User: My target is a bacterial YdhG-like domain-containing protein, possibly just one domain of it.

Target sequence: MEERKQIFYQIKSLMKKYEPSLVARSDFDSRYELWSEKEIEIDGRKRKEFYFAGLIIQSNYVGFYFMPIYTDASLKDIFESELLSTLKGKSCFHIKKLDKKLLTQIKKSLEIGFKLYKKRGWV

Starting nanobody: QVQLQESGGGLVQPGGSLRLSCAASGGTSNRGFASWVRQAPGEGREWVSSISIAEGLLFYADSVKGRFTIARDNVKNTLYLLMDSLKSDDTAVYYCAKSTPGPGGRSRQHWGQGTQVTVSS

Computed backbone of the complex, before any changes:
Amino acid sequence: MEERKQIFYQIKSLMKKYEPSLVARSDFDSRYELWSEKEIEIDGRKRKEFYFAGLIIQSNYVGFYFMPIYTDASLKDIFESELLSTLKGKSCFHIKKLDKKLLTQIKKSLEIGFKLYKKRGWV
Amino acid sequence: QVQLQESGGGLVQPGGSLRLSCAASGGTSNRGFASWVRQAPGEGREWVSSISIAEGLLFYADSVKGRFTIARDNVKNTLYLLMDSLKSDDTAVYYCAKSTPGPGGRSRQHWGQGTQVTVSS
């Protein structure tokens, strides 16, 4: 529990710089989630909100949920192996241990994902 | 079928410059990433730089940021890597790669044969 709280706050500190461009709709001790509230159109559907990324403390890991990789699966091919090894399913990284290499890769993934969202007009 | 061929490698002194080219042939998607990846002797492959094909956004590994420039000529269907301020640590085989979305939420990757860059005094 204490290690997972440390992981959570280390990753949250990287995510906070994207406020207020992205809005923290959940901001609790165990959950932090960033959304775009820009009205956009994706696949012919209008949306008033669109998920970007989030952190949830789970029983055995910290879930780092990252929508950019779900919207474009080819993005994972430019991510580094330490981060990719934690990927479960399409868009959730299960972070059990966090060292400087992995933290740096998470920081880079957030930068890439945010730039893609901005260029696509989603934020 | 996409085919990729790199060129422009060679022997250069530290601080020198090189330009790598990657000629692409065959059908190409307008989505995904075009990338440079390198492999030093006895090492795994290391991502160097990418350009997002639809958006034109440029991305660099921290180890090359400020020294390398990725560029793409859509008319010639050619990817470039302009390498300045080369260091001995940049010695590697450089590969051109293309990653595009595939069926079932998967990606497809295509790789060239590589071009050798050697930085030695």
């Amino acid at each position: 529990m204490e290690e997972r709280k440390q992981i959570f706050y280390q990753i949250k500190s990287l995510m906070k710089k994207y406020e207020p461009s992205l809005v923290a709709r959940s901001d609790f001790d165990s959950r932090y989630e960033l959304w775009s509230e820009k009205e956009i159109e994706i696949d012919g559907r209008k949306r008033k909100e669109f998920y970007f990324a989030g952190l949830i403390i789970q029983s055995n890991y910290v879930g780092f949920y990252f929508m950019p990789i779900y919207t474009d699966a080819s993005l994972k091919d430019i991510f580094e192996s330490e981060l990719l090894s934690t990927l479960k399913g399409k868009s959730c990284f299960h972070i059990k241990k966090l060292d400087k290499k992995l933290l740096t890769q998470i920081k880079k993934s957030l930068e890439i994902g945010f730039k893609l969202y901005k260029k696509r007009g989603w934020v | 079928q996409v085919q990729l061929q790199e060129s422009g490698g060679g022997l250069v002194q530290p601080g020198g410059s090189l330009r790598l080219s990657c000629a692409a042939s065959g059908g190409t998607s307008n989505r995904g990433f075009a990338s440079w990846v390198r492999q030093a002797p006895g090492e795994g492959r290391e991502w160097v730089s990418s350009i997002s094909i639809a958006e034109g956004l440029l991305f660099y590994a921290d180890s090359v940021k400020g020294r390398f420039t990725i560029a793409r000529d859509n008319v010639k269907n050619t990817l470039y890597l302009l390498m300045d301020s080369l260091k001995s640590d940049d010695t590697a085989v450089y590969y051109c790669a293309k990653s595009t979305p595939g069926p079932g939420g998967r990606s497809r990757q295509h790789w060239g044969q590589g071009t050798q860059v050697t930085v030695s005094s």

Where does the nanobody sit?

Reply: On a mostly helical site. One part includes target Ser74, Asp77 and Ile78; the other has the hydrophobic Ile112 and Leu116 among lysines and Arg120. All structures and outcomes here are computed, not measured. Numbering is sequential along each chain, and each candidate is compared with its parent, the best design so far.

User: Binder Ser99 in CDR3 rests against target Asp77. Is the interaction likely to be reinforced by Ser99→Ala?

Reply: No, likely severely undermined. No reliable pose emerges. The lost hydroxyl probably suits the target's carboxylate better than a bare methyl does.

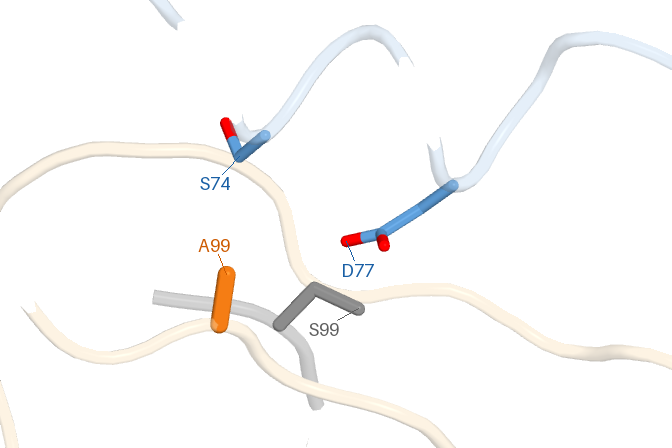
Ser99→Ala near target Ser74 and Asp77, with the old side chain gray, the new one orange and target residues blue. Only one of the repeated predictions is pictured each time, with dashes for its possible hydrogen bonds; the discussion ignores those that don't recur across predictions.

User: Binder Phe33 contacts target Ser74, Leu75 and Ile78; Ser35 grazes target Ile78; Leu57 meets target Lys115, Leu116 and Lys119. Are Phe33→Arg, Ser35→Gly and Leu57→Val likely to make the binder stickier?

Reply: No, likely far less sticky, with its placement uncertain. Losing hydrophobic surface at both parts of the site may be responsible.

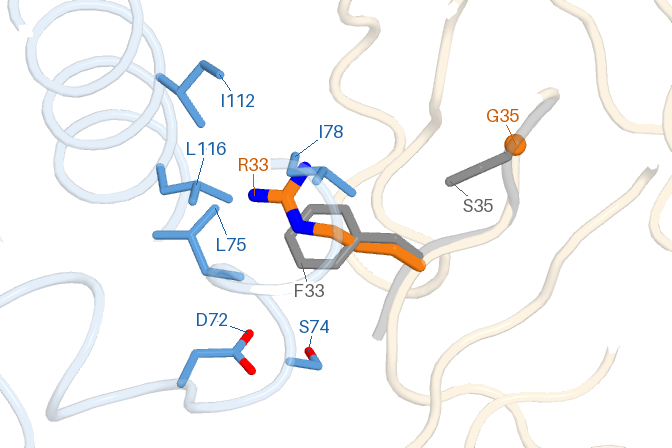
Phe33→Arg and Ser35→Gly on the parent's pose, near target Ser74, Leu75 and Ile78.

User: Binder Arg31 brushes target Thr71, Ser99 touches target Asp77, and Ser107 contacts target Ser74 and hydrogen-bonds to Asp77. Before I order Arg31→Ile, Ser99→Met and Ser107→Asp, do they hurt binding?

Reply: Yes, predicted binding suffers greatly. The new contacts are unclear, but an aspartate could repel target Asp77, and methionine could crowd it.

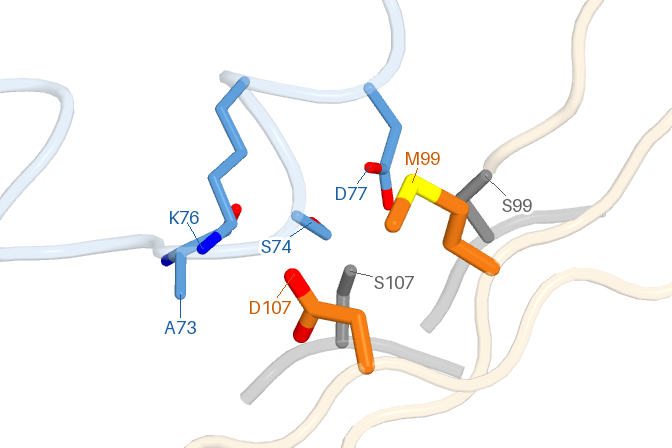
Ser107→Asp and Ser99→Met on the parent's pose, near target Ser74 and Asp77.

User: Binder Glu55 lies against target Leu116 and Lys119 and forms a salt bridge with Arg120. Is the interaction likely to be reinforced by Glu55→Asp, with Ser99→Lys and Ser107→Asn beside target Asp77?

Reply: No, likely badly undermined, leaving no trustworthy pose. Aspartate may be too short for the bridge, and the serine positions may lack room even for a complementary charge.

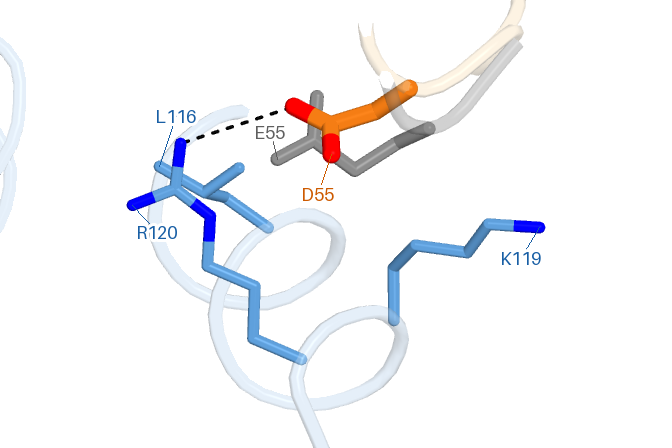
Glu55→Asp near target Leu116, Lys119 and Arg120.

User: Binder Phe59 in CDR2 leans on target Ile112 and Lys115. Is Phe59→Asp likely to make it stickier?

Reply: No, likely much less sticky, and the arrangement is unresolved. Despite the lysine, this patch seems to favor nonpolar contact over a negative charge.

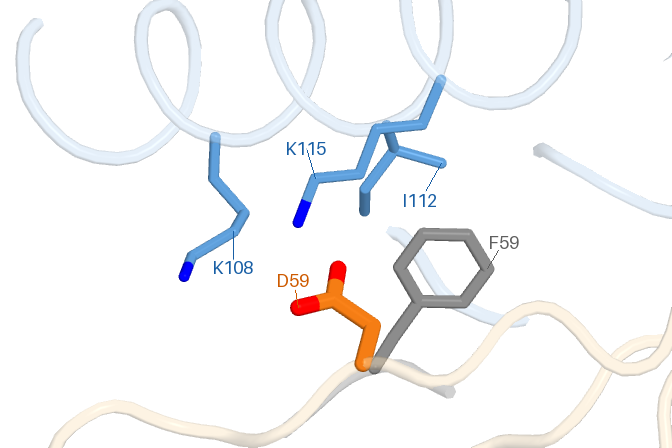
Phe59→Asp on the parent's pose, near target Lys108, Ile112 and Lys115.

User: Binder Arg31 and Ser52 skim target Thr71 and Leu116, respectively, while Ser99 meets target Asp77. Before I order Arg31→Asn, Ser52→Ala and Ser99→Ala, do they hurt?

Reply: Yes, modelled binding suffers heavily, with no dependable contacts to inspect. Ser99→Ala is damaging alone and may suffice to explain this.

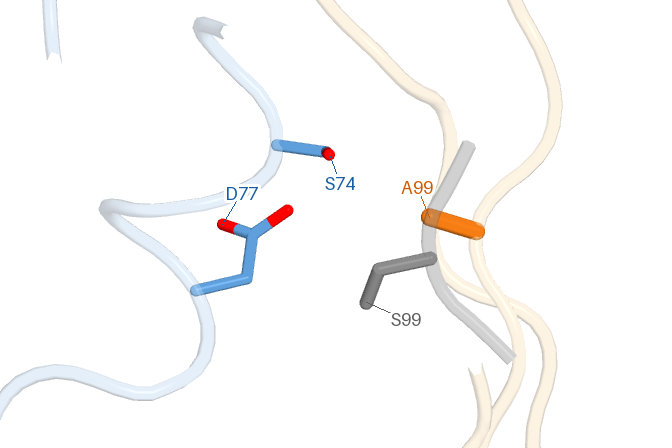
Ser99→Ala on the parent's pose, near target Ser74 and Asp77.

User: Binder Phe33 in CDR1 covers target Ser74, Leu75 and Ile78. Is the interaction likely to be reinforced by Phe33→Lys alone?

Reply: No, likely sharply undermined. The binder cannot be placed reliably. A flexible, charged chain is presumably a poor substitute for a ring against leucine and isoleucine.

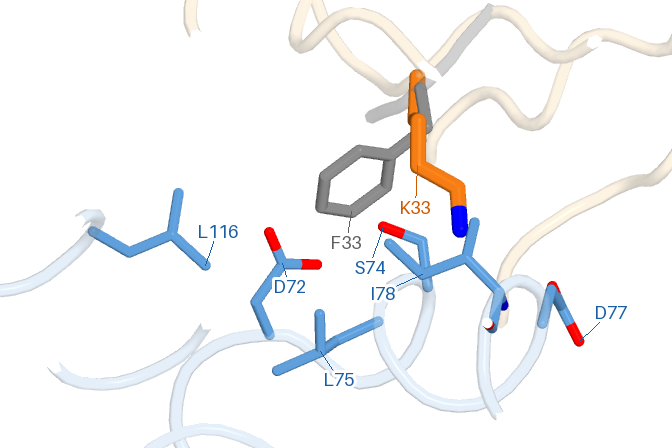
Phe33→Lys on the parent's pose, near target Ser74, Leu75 and Ile78.

User: Binder Phe33 covers that same patch, while Ser35 and Arg106 graze target Ile78 and Ala73, respectively. Are Phe33→Pro, Ser35→Phe and Arg106→Tyr likely to make it stickier?

Reply: No, likely far less sticky, with no clear binding geometry. Aromatics added elsewhere apparently cannot replace Phe33, and proline may also distort CDR1.

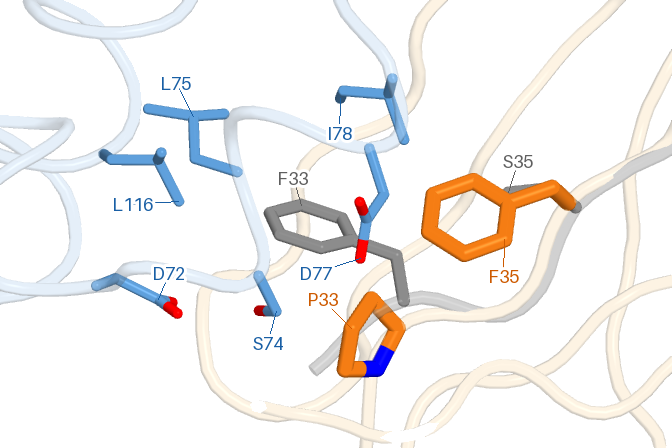
Phe33→Pro and Ser35→Phe on the parent's pose, near target Leu75 and Ile78.

User: Binder Leu57 and Phe59 lie along the target's Ile112-to-Lys119 stretch, and Ser107 hydrogen-bonds to target Asp77. Before I order Leu57→Trp, Phe59→Met and Ser107→Asn, do they hurt?

Reply: Yes, binding is expected to suffer greatly, and the pose is uncertain. Reshaping these contacts may spoil the fit, though no single edit can be blamed.

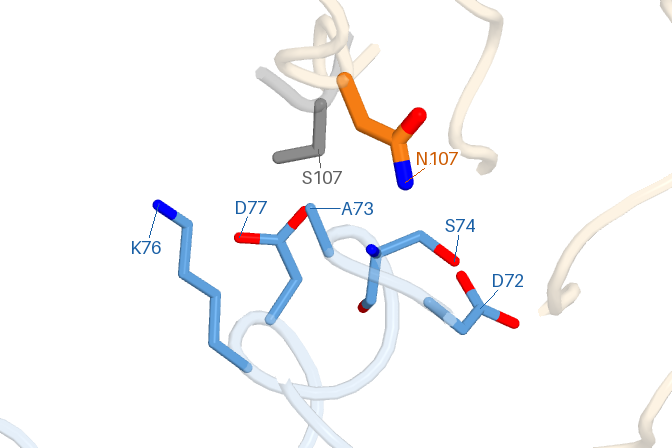
Ser107→Asn on the parent's pose, near target Ser74 and Asp77.

User: Binder Gly32 and Ser35 lightly touch target Ser74 and Ile78, respectively, both in the patch under binder Phe33. Is the interaction likely to be reinforced by Gly32→Asn, Phe33→Arg and Ser35→Met?

Reply: No, likely strongly undermined. The contacts are unresolved, but every candidate replacing Phe33 fares badly, which suggests its ring matters.

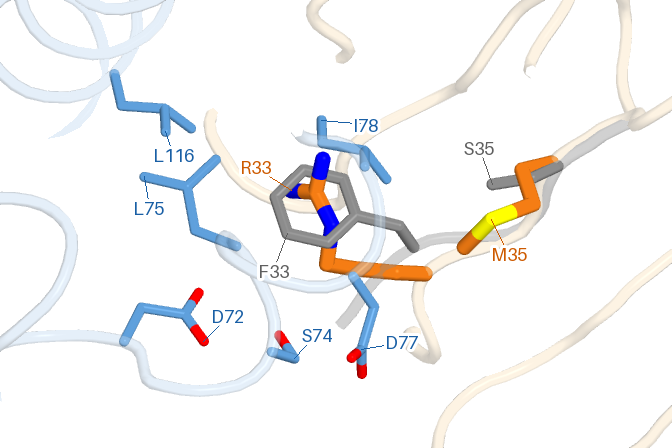
Phe33→Arg and Ser35→Met on the parent's pose, near target Ser74, Leu75 and Ile78.

User: Binder Leu58 in CDR2 has no consistent target contact. Is Leu58→Thr likely to make it stickier?

Reply: No, likely less sticky, without a reliable pose. Contacts don't explain this; perhaps leucine helps position its binder neighbors Leu57 and Phe59. The starting design remains the parent.

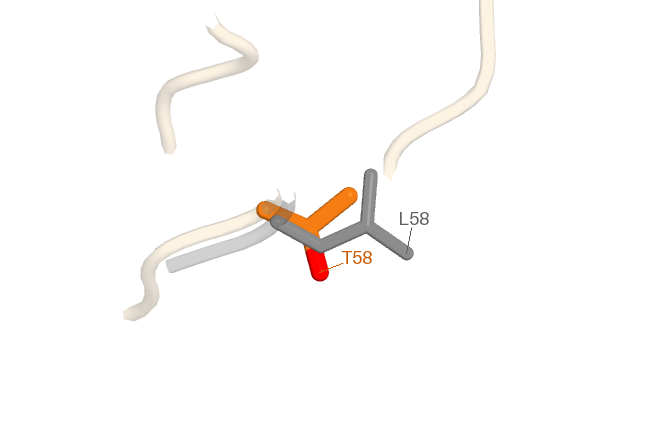
Leu58→Thr, with no target residue close enough to draw.

User: Binder Gly105 in CDR3 just reaches target Ala73. Before I order Gly105→Asn, does it hurt?

Reply: No, it actually helps predicted binding greatly. Asn105 makes a backbone hydrogen bond with target Lys76 and rests against target Lys90 in a loop, plausibly anchoring CDR3. This candidate becomes the parent.

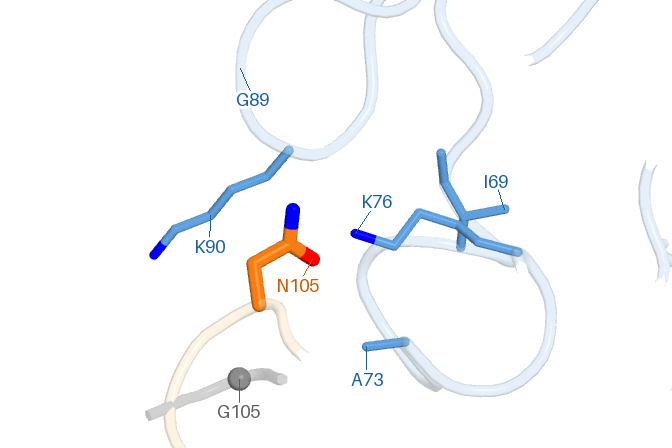
Gly105→Asn near target Ala73, Lys76 and Lys90.

User: Binder Asn105 has those contacts, Ala34 has no steady target partner, and Gln109 touches target Asp77. Is the interaction likely to be reinforced by Ala34→Leu, Asn105→Gly and Gln109→Arg?

Reply: Yes, likely reinforced, and all three edits carry into the new parent. Arg109 keeps the contact with target Asp77 and adds a hydrogen bond to its backbone. Gly105 only brushes target Ala73 and Lys76, and Leu34 makes no steady contact. Arginine's charge may suit the aspartate, or leucine may support CDR1 internally; their effects aren't separated.

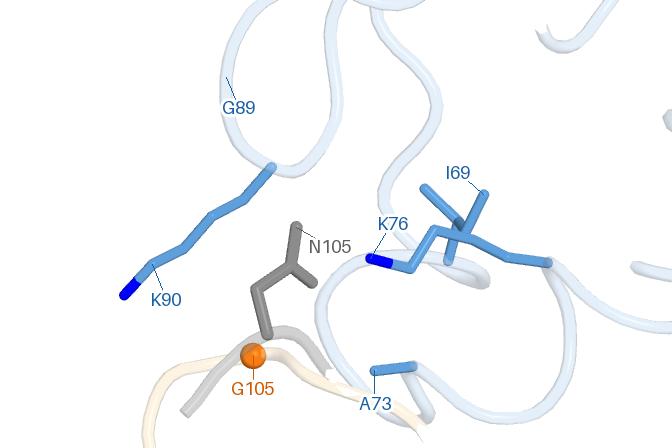
Asn105→Gly near target Ala73, Lys76 and Lys90.

User: Binder Gly32 now grazes target Asp72 and Ser74. Is Gly32→Arg likely to make it stickier?

Reply: No, likely much less sticky, so the parent stays. No convincing pose emerges. Despite the nearby aspartate, this position may need glycine's small size or backbone freedom.

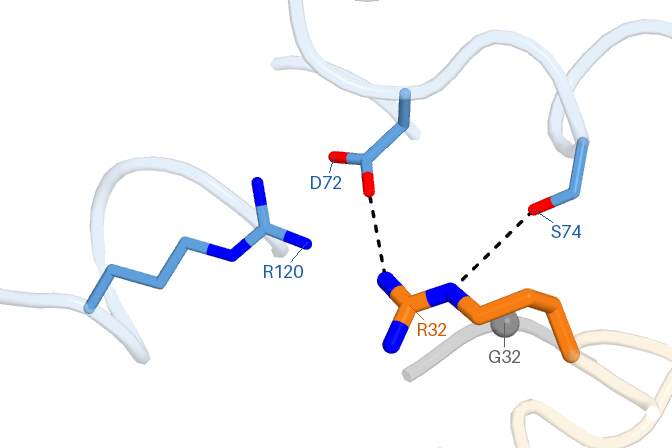
Gly32→Arg near target Asp72, Ser74 and Arg120.

User: Binder Ser52 and Arg106 skim target Leu116 and Ala73, respectively; Leu57 sits against target Lys115, Leu116 and Lys119. Before I order Ser52→Tyr, Leu57→Tyr and Arg106→Leu, do they hurt?

Reply: Yes, computed binding suffers severely. The placement is unclear, but two tyrosines could overcrowd the space around target Leu116.

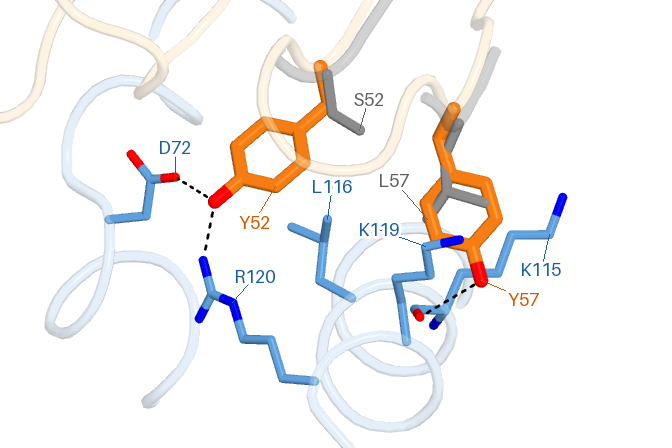
Leu57→Tyr and Ser52→Tyr near target Lys115, Leu116 and Lys119.

User: Which design ranks best overall?

Reply: The one carrying Ala34→Leu and Gln109→Arg, with glycine back at 105. Its predicted binding is far better than the start's, and its interface is confidently modelled.

Final sequence: QVQLQESGGGLVQPGGSLRLSCAASGGTSNRGFLSWVRQAPGEGREWVSSISIAEGLLFYADSVKGRFTIARDNVKNTLYLLMDSLKSDDTAVYYCAKSTPGPGGRSRRHWGQGTQVTVSS

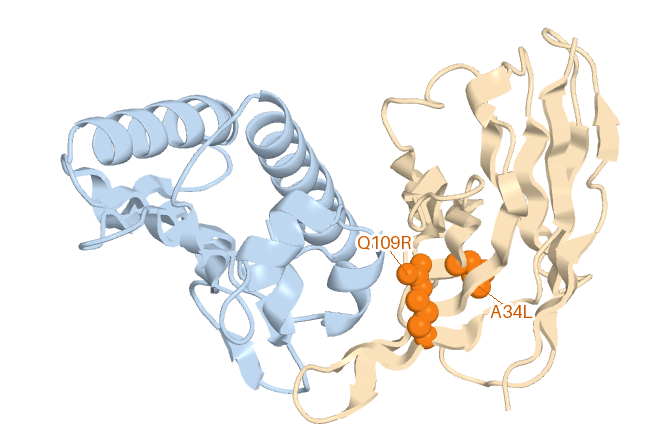
The final complex, with the target pale blue, the binder pale orange and side chains differing from the start as orange spheres.

User: What does this target want from a binder?

Reply: The predictions favor hydrophobic cover on both parts of the site: aromatic binder Phe33 over target Leu75 and Ile78, and binder Leu57 and Phe59 along target Ile112, Lys115 and Leu116. Binder Trp47 and Ser50 also meet target Ile78, though neither is varied.

Around target Asp77, they favor small hydrogen-bonding side chains at binder Ser99 and Ser107, plus Arg109, whose benefit appears only alongside Leu34. Binder Asn105 helps in the starting background but is untested with that pair. Acidic binder Glu55 and Asp62 form modelled salt bridges with target Arg120 and Lys108, respectively, and binder Tyr60 adds a backbone hydrogen bond with that lysine.

They disfavor replacing Phe33 or Phe59 with the charged residues tried, removing Ser99's hydroxyl, and the edits Gly32→Arg and Leu58→Thr. Extra bulk facing target Asp77 or Leu116 also looks unfavorable, although that evidence comes only from combined edits.